# Designing a minibinder against a PDZ protein from Psoroptidia

An arginine ends the target chain, offering a positive charge, a long aliphatic stem and exposed backbone oxygens. It belongs to Multi PDZ domain protein 1-like protein from Psoroptidia, and the sequence used here may be just one domain of that protein.

Target: MMVVMMMMMMMILEQNSTKIIELYKGPNGFGFSIVGGYESMHGNLPICVSKIIPNGSASIDGRLQKGDILLTVNGIDLNGLTHDEVVDILKNIDGECQLLILNGR

Starting minibinder: DSEALKELIKKIIEKNKEFAKENNVRLLIKFKKEGDEYSLRFYFIKRKDGGATAITIRIFLSEELVKEIGLDEDFFSEPGVLFLDDD

Co-folded model of the target and the binder:
């Protein structure tokens, strides 16, 4: 009975690696939003890009995409930080930020 | 039936969470729409020398199945699955 409907569970096993991109801060920040981070209910969730703001720095650059996993900002490891702590780090950067990202496709 | 399939999906999520915990790797789980199909994606992330790698498992689900059994944001919120259903 598990397969009465056409339920094709195809599992694809991939290995993704990181890349570094550089973004420049615009009038409205770097032009992306994040979700994830440490929280009491679900623990130490990775930081993930939730939105690329149209016409913002990330959008114009084109390399950062919704779903990408953010590992470091200017060499600062984001592991274990809360959402708000990561937002504060990004807000306090003037000029260029260097992002270590893992393709989240 | 739809409740049995929902329970199967919950068990898959829980088993992968257990695997990640047992192996001391970080796990990100996303539910994402790709054109006319949906996928449940597991990213097992391990840091190494200046970067990281992830092994990714994707389970593809048809739009018909997703709608028929009710795989929505409420269903995924309890297990902490990131819901990304449109760009």
């Amino acid at each position: 009975m598990m397969v009465v409907m056409m339920m094709m569970m195809m599992m694809i096993l991939e290995q993704n690696s990181t890349k570094i991109i550089e973004l420049y801060k615009g009038p409205n920040g770097f032009g992306f939003s994040i979700v994830g981070g440490y929280e009491s209910m679900h623990g130490n969730l990775p930081i993930c890009v939730s939105k690329i703001i149209p016409n913002g720095s990330a959008s114009i650059d084109g390399r950062l995409q919704k779903g990408d996993i953010l590992l470091t900002v200017n060499g600062i490891d984001l592991n274990g930080l809360t959402h708000d702590e990561v937002v504060d780090i990004l807000k306090n950067i003037d000029g260029e930020c260097q992002l270590l990202i893992l393709n989240g496709r | 039936d739809s409740e049995a399939l929902k329970e199967l999906i919950k068990k898959i999520i829980e088993k992968n969470k257990e695997f990640a915990k047992e192996n001391n790797v970080r796990l990100l789980i996303k539910f994402k729409k790709e054109g006319d199909e949906y996928s449940l994606r597991f990213y097992f992330i391990k840091r190494k020398d200046g970067g990281a790698t992830a092994i990714t498992i994707r389970i593809f689900l048809s739009e018909e199945l997703v709608k028929e059994i009710g795989l929505d944001e409420d269903f995924f919120s309890e297990p902490g699955v990131l819901f990304l259903d449109d760009d």

Every complex described here is a model, and every binding outcome is a prediction drawn from such models.

The binder's third strand initially pairs with the target strand running from Ile12 to Asn16. Its first two strands cover the target's hydrophobic Pro46, Ile69 and Leu102, while its fourth reaches the target's Val35 and Cys48. Each variant is built from and compared with the incumbent, the best design so far. All mutations are in the binder.

## Leucine in place of Ser77, tyrosine in place of Pro79 and Phe83

This variant scores level with the starting design, which remains the incumbent. In the loop before the fourth strand, Ser77 only grazes the target's His42, whereas Leu77 hydrogen-bonds to it through the backbone. Position 79 still just brushes that histidine, and position 83 stays clear of the target. The binder's Thr56 loses its hydrogen bond to the target's Asn16, so gains and losses may cancel.

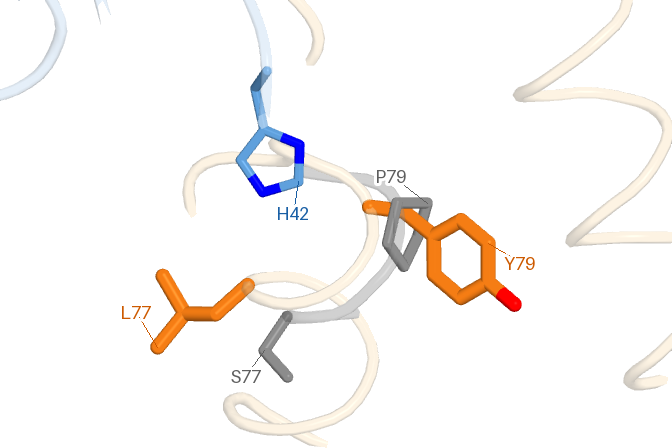
Leucine in place of Ser77 and tyrosine in place of Pro79 near His42, with old side chains gray, new ones orange and target residues blue. The close-ups each come from a single predicted structure, whose polar contacts are dashed; the text goes by what most predictions agree on, which may be fewer bonds.

## Tyrosine in place of Leu8, phenylalanine in place of Ile57, isoleucine in place of Leu82

Again the score is essentially unchanged, and nothing carries forward. On the third strand, Phe57 rests against the target's Met11, which isoleucine only skimmed. On the fourth, Ile82 keeps the target's Val35 but lets go of Cys48, perhaps offsetting that hydrophobic gain. Tyr8, in the first helix, hardly reaches the target.

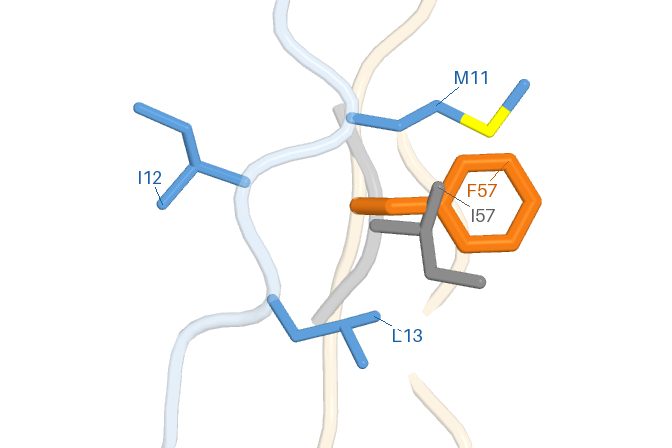
Phenylalanine in place of Ile57, beside the target's Met11, Ile12 and Leu13.

## Tyrosine in place of Ile45 and Gly51, phenylalanine in place of Arg58

The variant scores below the incumbent, and its placement on the target is too uncertain to read new contacts. Ile45, on the second strand, had covered the target's Pro46, Ile69 and Leu102, while third-strand Gly51 was peripheral. Arg58 had formed a salt bridge with the target's Glu14 and a hydrogen bond to the Arg105 backbone. A phenyl ring can supply neither, although the added tyrosine bulk may also matter.

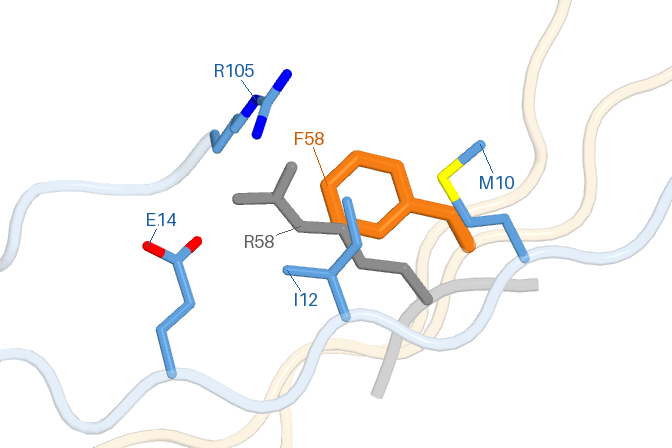
Phenylalanine in place of Arg58, with the target's Met10, Ile12, Glu14 and Arg105.

## Glutamine in place of Lys32, leucine in place of Ile55, isoleucine in place of Ser77

This combination scores far above the incumbent and replaces it, so all three mutations carry forward. The local changes look too modest to explain the gain. Leu55 leans on the target's Leu13 as isoleucine did, Ile77 leaves the target's His42, and first-strand Gln32 just reaches the target's Gly104 and Arg105.

Elsewhere, salt bridges form from the binder's Arg26 and Glu34 to the target's Asp77 and Arg105, respectively. Removing lysine's positive charge may make Arg105 easier to approach, but no mutation can be credited alone.

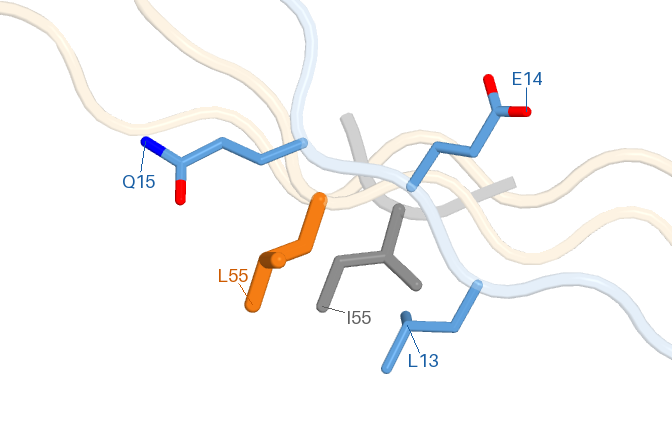
Leucine in place of Ile55, alongside the target's Leu13, Glu14 and Gln15.

## Leucine in place of Gln32, tyrosine in place of Glu68, methionine in place of Asp85

The score falls far below the incumbent's. Fourth-strand Asp85 had a backbone hydrogen bond to the target's Lys66, which Met85 only grazes, and neighboring Asp86 loses its salt bridge to the target's Arg105. Leu32 and second-helix Tyr68 offer almost no contact in return. Removing two acids from a binder that faces basic residues plausibly contributes.

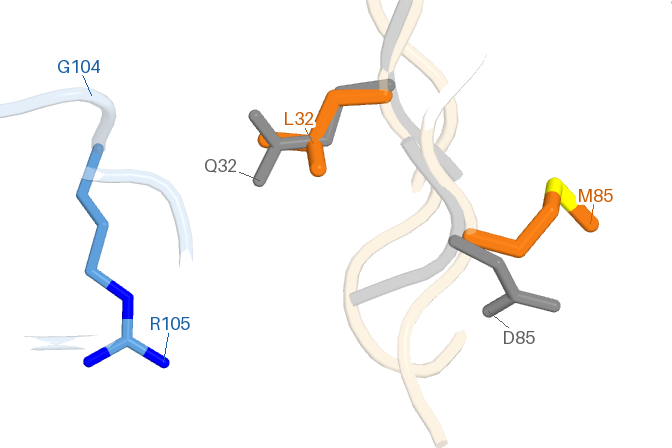
Methionine in place of Asp85 and leucine in place of Gln32, near the target's Gly104 and Arg105.

## Isoleucine in place of Leu8, proline in place of Phe60, tyrosine in place of Phe83

Here too the variant scores far below the incumbent. Phe60 extends the third strand's pairing through a backbone hydrogen bond with the target's Met10. Proline, which has no amide hydrogen, touches Met10 but loses that bond, and nearby Arg58 loses its salt bridge to the target's Glu14. Disturbed pairing probably outweighs Ile8's new contact with the target's Val4. Tyr83 stays out of the interface.

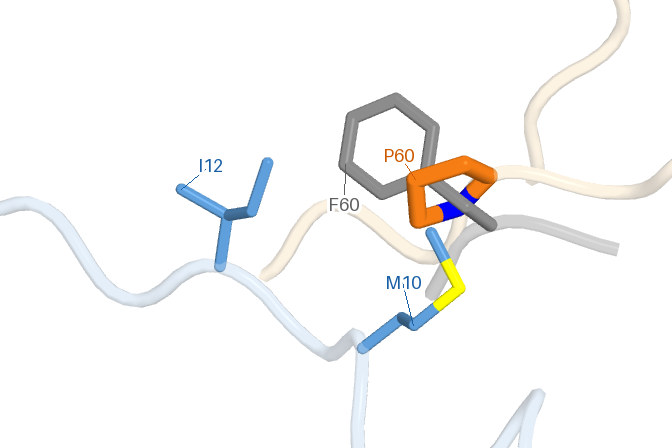
Proline in place of Phe60, opposite the target's Met10 and Ile12.

## Asparagine in place of Leu8, phenylalanine in place of Leu28, tyrosine in place of Ile45

These mutations score well below the incumbent, a large drop. First-strand Phe28 widens leucine's contact with the target's Pro46 to include Ile69 and Leu71. Tyr45 also moves onto the target's Leu71, abandoning Leu102, and the binder's Arg47 loses its salt bridge to the target's Asp77. Two adjacent rings may crowd this patch, while polar Asn8 could unsettle the first helix.

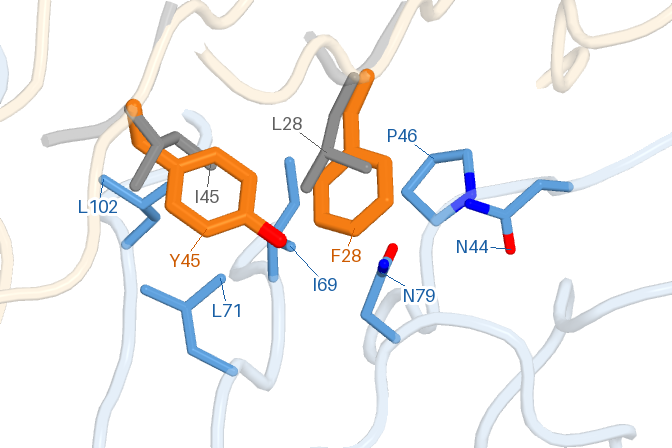
Phenylalanine in place of Leu28 and tyrosine in place of Ile45, around the target's Pro46, Ile69, Leu71 and Leu102.

## Tyrosine in place of Leu28, valine in place of Ile45, leucine in place of Asp86

The variant scores above the incumbent and takes over, with all three mutations retained. Tyr28 keeps the target's Pro46, adds Leu71 and hydrogen-bonds to Asn79, suiting a greasy patch with a polar rim. Val45 withdraws to light contact, perhaps leaving room for the ring.

Near the binder's end, Leu86 gives up aspartate's salt bridge to the target's Arg105. It lies against both Lys66 and Arg105, whose stems are hydrophobic, and makes a backbone hydrogen bond to the lysine.

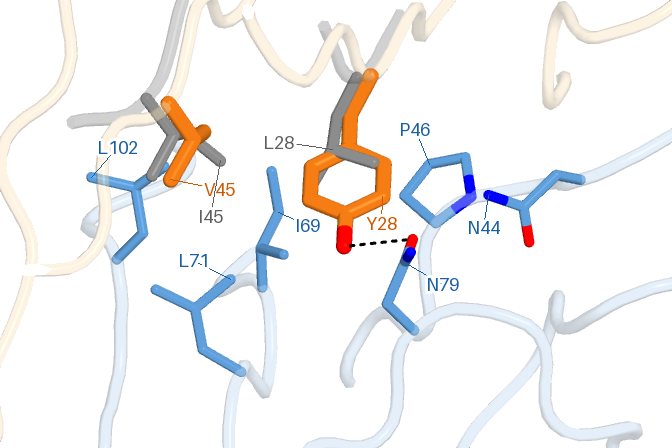
Tyrosine in place of Leu28 and valine in place of Ile45, with the target's Pro46, Leu71, Asn79 and Leu102.

## Asparagine in place of Thr53, tryptophan in place of Leu82, tyrosine in place of Leu86

Against the new incumbent, this scores far below. Leu82 nestles among the target's Val35, Leu45, Pro46 and Cys48. Tryptophan reaches Gly36 but loses Pro46 and Cys48, suggesting it is too large to sit the same way. Tyr86 trades the target's Arg105 for Gly67, and third-strand position 53 remains marginal.

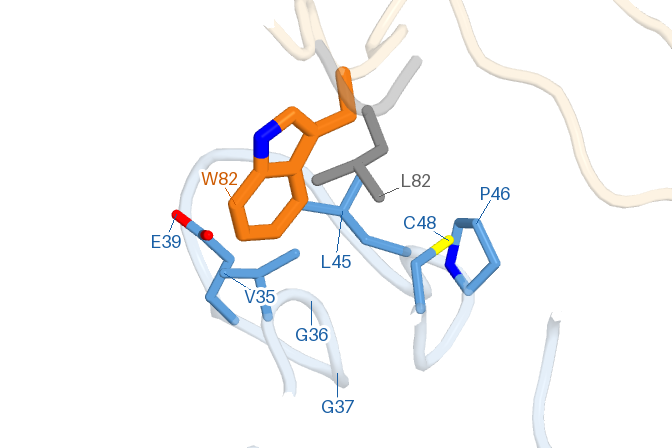
Tryptophan in place of Leu82, among the target's Val35, Gly36, Leu45, Pro46 and Cys48.

## Aspartate in place of Lys30, serine in place of Gln32, asparagine in place of Thr53

The incumbent holds, as this variant scores below it. From the first strand, Lys30 donates hydrogen bonds to the backbone of the target's Gly67 and Gly104. Short, negative aspartate cannot serve those carbonyls and merely grazes the target's Cys48, a likely cost. Ser32 and Asn53 lose contacts that were already faint.

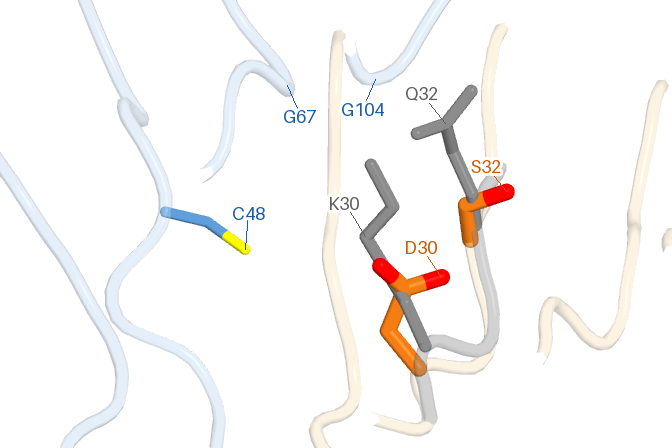
Aspartate in place of Lys30 and serine in place of Gln32, with the target's Cys48, Gly67 and Gly104.

## Tyrosine in place of Thr53 and Leu82, threonine in place of Leu61

This variant scores far below the incumbent, and the binder settles in a different position. Tyr82 keeps the target's Pro46 and finds Ile69, but leaves Val35, Leu45 and Cys48, again suggesting a poor fit for a ring. Third-strand Thr61 loses leucine's hold on the target's Met9. Tyr53 gains the target's Gln15, while salt bridges to the target's Asp77 and Arg105 break.

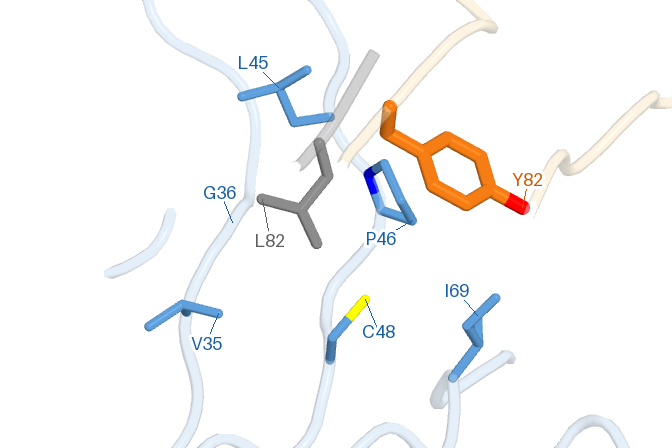
Tyrosine in place of Leu82, with the target's Val35, Leu45, Pro46, Cys48 and Ile69.

## Valine in place of Leu8, glutamate in place of Ala54, tyrosine in place of Leu86

The result scores below the incumbent. Third-strand Ala54 pairs backbones with the target's Asn16 and touches Leu102. Glutamate touches both but loses the pairing, and its charge probably suits the leucine poorly. Shorter Val8 no longer reaches the target's Met5. Tyr86 stays against the target's Lys66 and Arg105, without the backbone hydrogen bond.

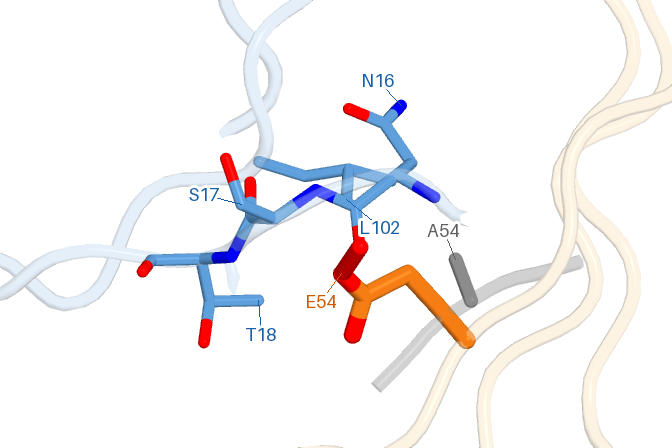
Glutamate in place of Ala54, near the target's Asn16, Ser17, Thr18 and Leu102.

## Lysine in place of Glu34 and Leu61, tyrosine in place of Phe60

Scoring far below the incumbent, this variant has no reliably modeled binding position. Glu34 had paired with the target's Arg105, which lysine would be expected to repel. Phe60 and Leu61 had lain against the target's Met10, Ile12 and Met9, a nonpolar stretch unlikely to welcome a hydroxyl or a charge. Any of the three could contribute.

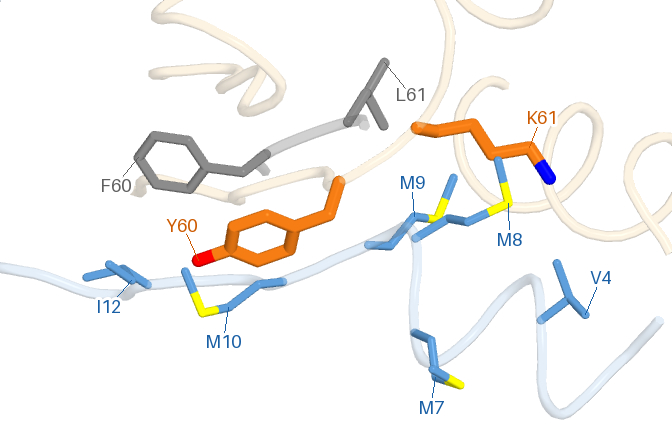
Tyrosine in place of Phe60 and lysine in place of Leu61, overlaid on the incumbent's pose beside the target's Met9, Met10 and Ile12.

## Asparagine in place of Lys30, arginine in place of Glu64, glutamine in place of Leu86

The score comes in below the incumbent's. Asn30, though a hydrogen-bond donor, loses lysine's bonds to the target's Gly67 and Gly104, so reach seems important. In the second helix, Arg64 drops glutamate's contact with the target's Met8. Gln86 adds a hydrogen bond to the target's Lys66 backbone but leaves Arg105.

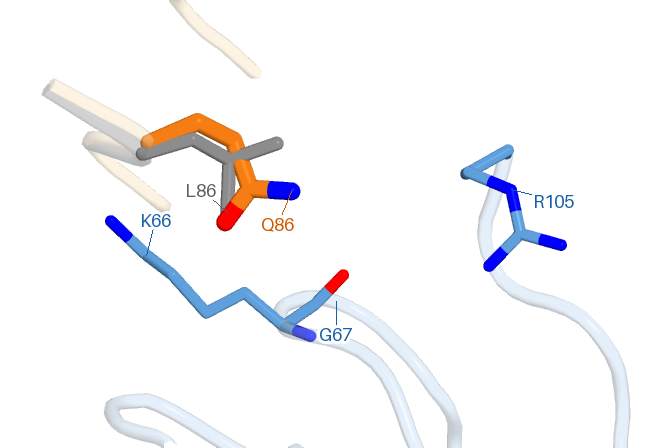
Glutamine in place of Leu86, by the target's Lys66, Gly67 and Arg105.

## Phenylalanine in place of Tyr28, serine in place of Ala54, lysine in place of Leu86

This set also scores below the incumbent. Phe28 keeps the ring's hydrophobic contacts but lacks the hydroxyl to bond with the target's Asn79. Lys86 largely withdraws from the target's Lys66 and Arg105, as expected of like charges. Ser54 preserves alanine's contacts, making the other two mutations likelier causes.

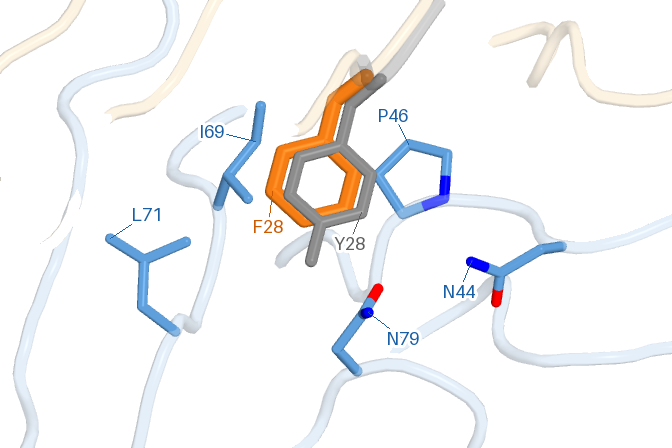
Phenylalanine in place of Tyr28, with the target's Pro46, Ile69, Leu71 and Asn79.

## Leucine in place of Glu34, aspartate in place of Glu64 and Glu68

The variant scores on a par with the incumbent, which stays. Leu34 gives up the salt bridge to the target's Arg105, and the shorter second-helix acids lose touch with the target's Met8. These contacts appear dispensable, perhaps because exposed charges are nearly as well satisfied by water.

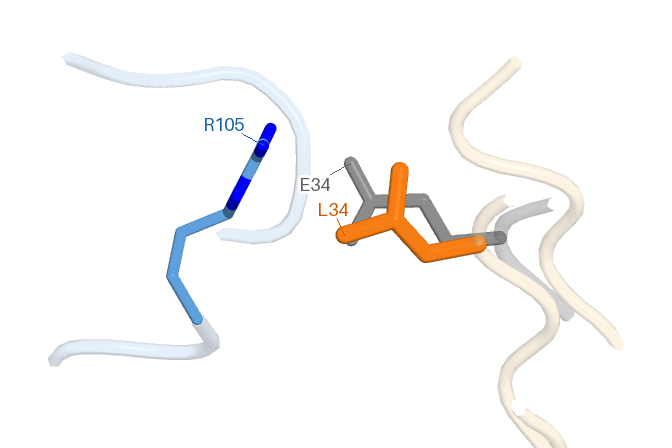
Leucine in place of Glu34, next to the target's Arg105.

## Leucine in place of Ile29, proline in place of Phe60, phenylalanine in place of Leu65

The score lands far below the incumbent's, with the binder displaced. Pro60 still touches the target's Met10 and Ile12 but again loses the backbone bond, and pairing also fails at the strand's other end, between the binder's Ala52 and the target's Thr18. Second-helix Phe65 moves from the target's Met8 and Met9 to Met7, while first-strand position 29 remains peripheral. Broken strand pairing is the likely common thread with the earlier proline variant.

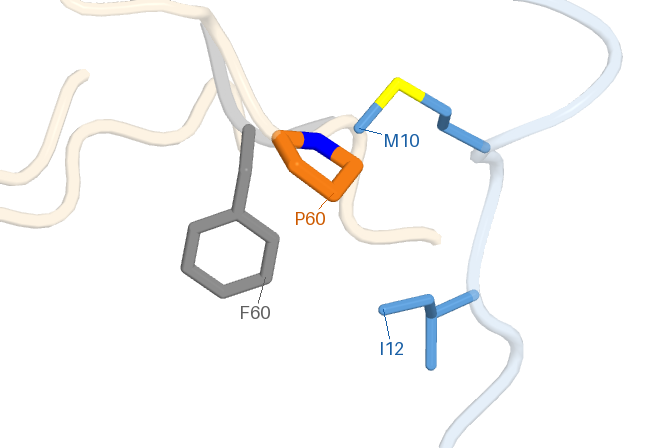
Proline in place of Phe60, facing the target's Met10 and Ile12.

## Lysine in place of Arg26, arginine in place of Lys30, phenylalanine in place of Leu86

Despite two conservative swaps, this scores far below the incumbent. Arg30 preserves the bonds to the target's Gly67 and Gly104. First-strand Lys26, however, loses arginine's salt bridge to the target's Asp77, possibly through shorter reach, and the binder's Tyr28 loses its bond to the target's Asn79. Phe86 leaves the target altogether.

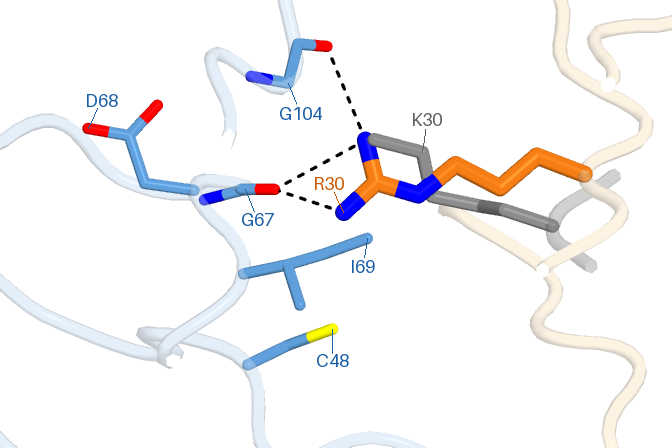
Arginine in place of Lys30, with the target's Gly67, Asp68, Ile69 and Gly104.

## What this target wants from a binder

The best design carries Tyr28, Gln32, Val45, Leu55, Ile77 and Leu86. It scores far above the start, and its interface is predicted with confidence.

Final sequence: DSEALKELIKKIIEKNKEFAKENNVRLYIKFQKEGDEYSLRFYFVKRKDGGATALTIRIFLSEELVKEIGLDEDFFIEPGVLFLDLD

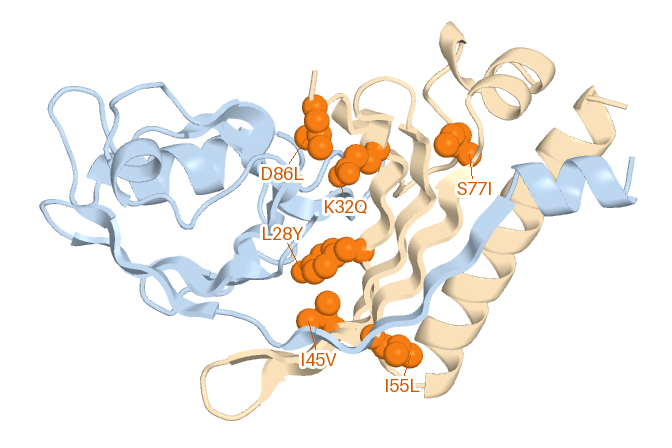
The final complex, with the target pale blue, the binder pale orange and side chains that differ from the start as orange spheres.

Because mutations came in groups, each positional preference is an inference. The predictions favor an unbroken binder strand from Ala52 to Ser62, paired with the target from Thr18 back to Met8. It suits a small residue at 54, arginine at 58 for the target's Glu14, and hydrophobic side chains at 55, 57, 60 and 61.

Over the target's Pro46, Leu71 and Asn79, they favor tyrosine at binder position 28 with a compact neighbor at 45, and Tyr43 covering the target's Ile69 and Leu102. The binder's Arg26 and Arg47 meet the target's Asp77, and a long, positive donor at 30 serves the target's glycine carbonyls. Leucine is favored at 82, beside the target's Val35 and Cys48, and at 86, against the target's Lys66 and Arg105.

The predictions disfavor proline at 60, large rings at 45, 82 or 86, short side chains at 30, and added positive charge facing the target's terminal arginine.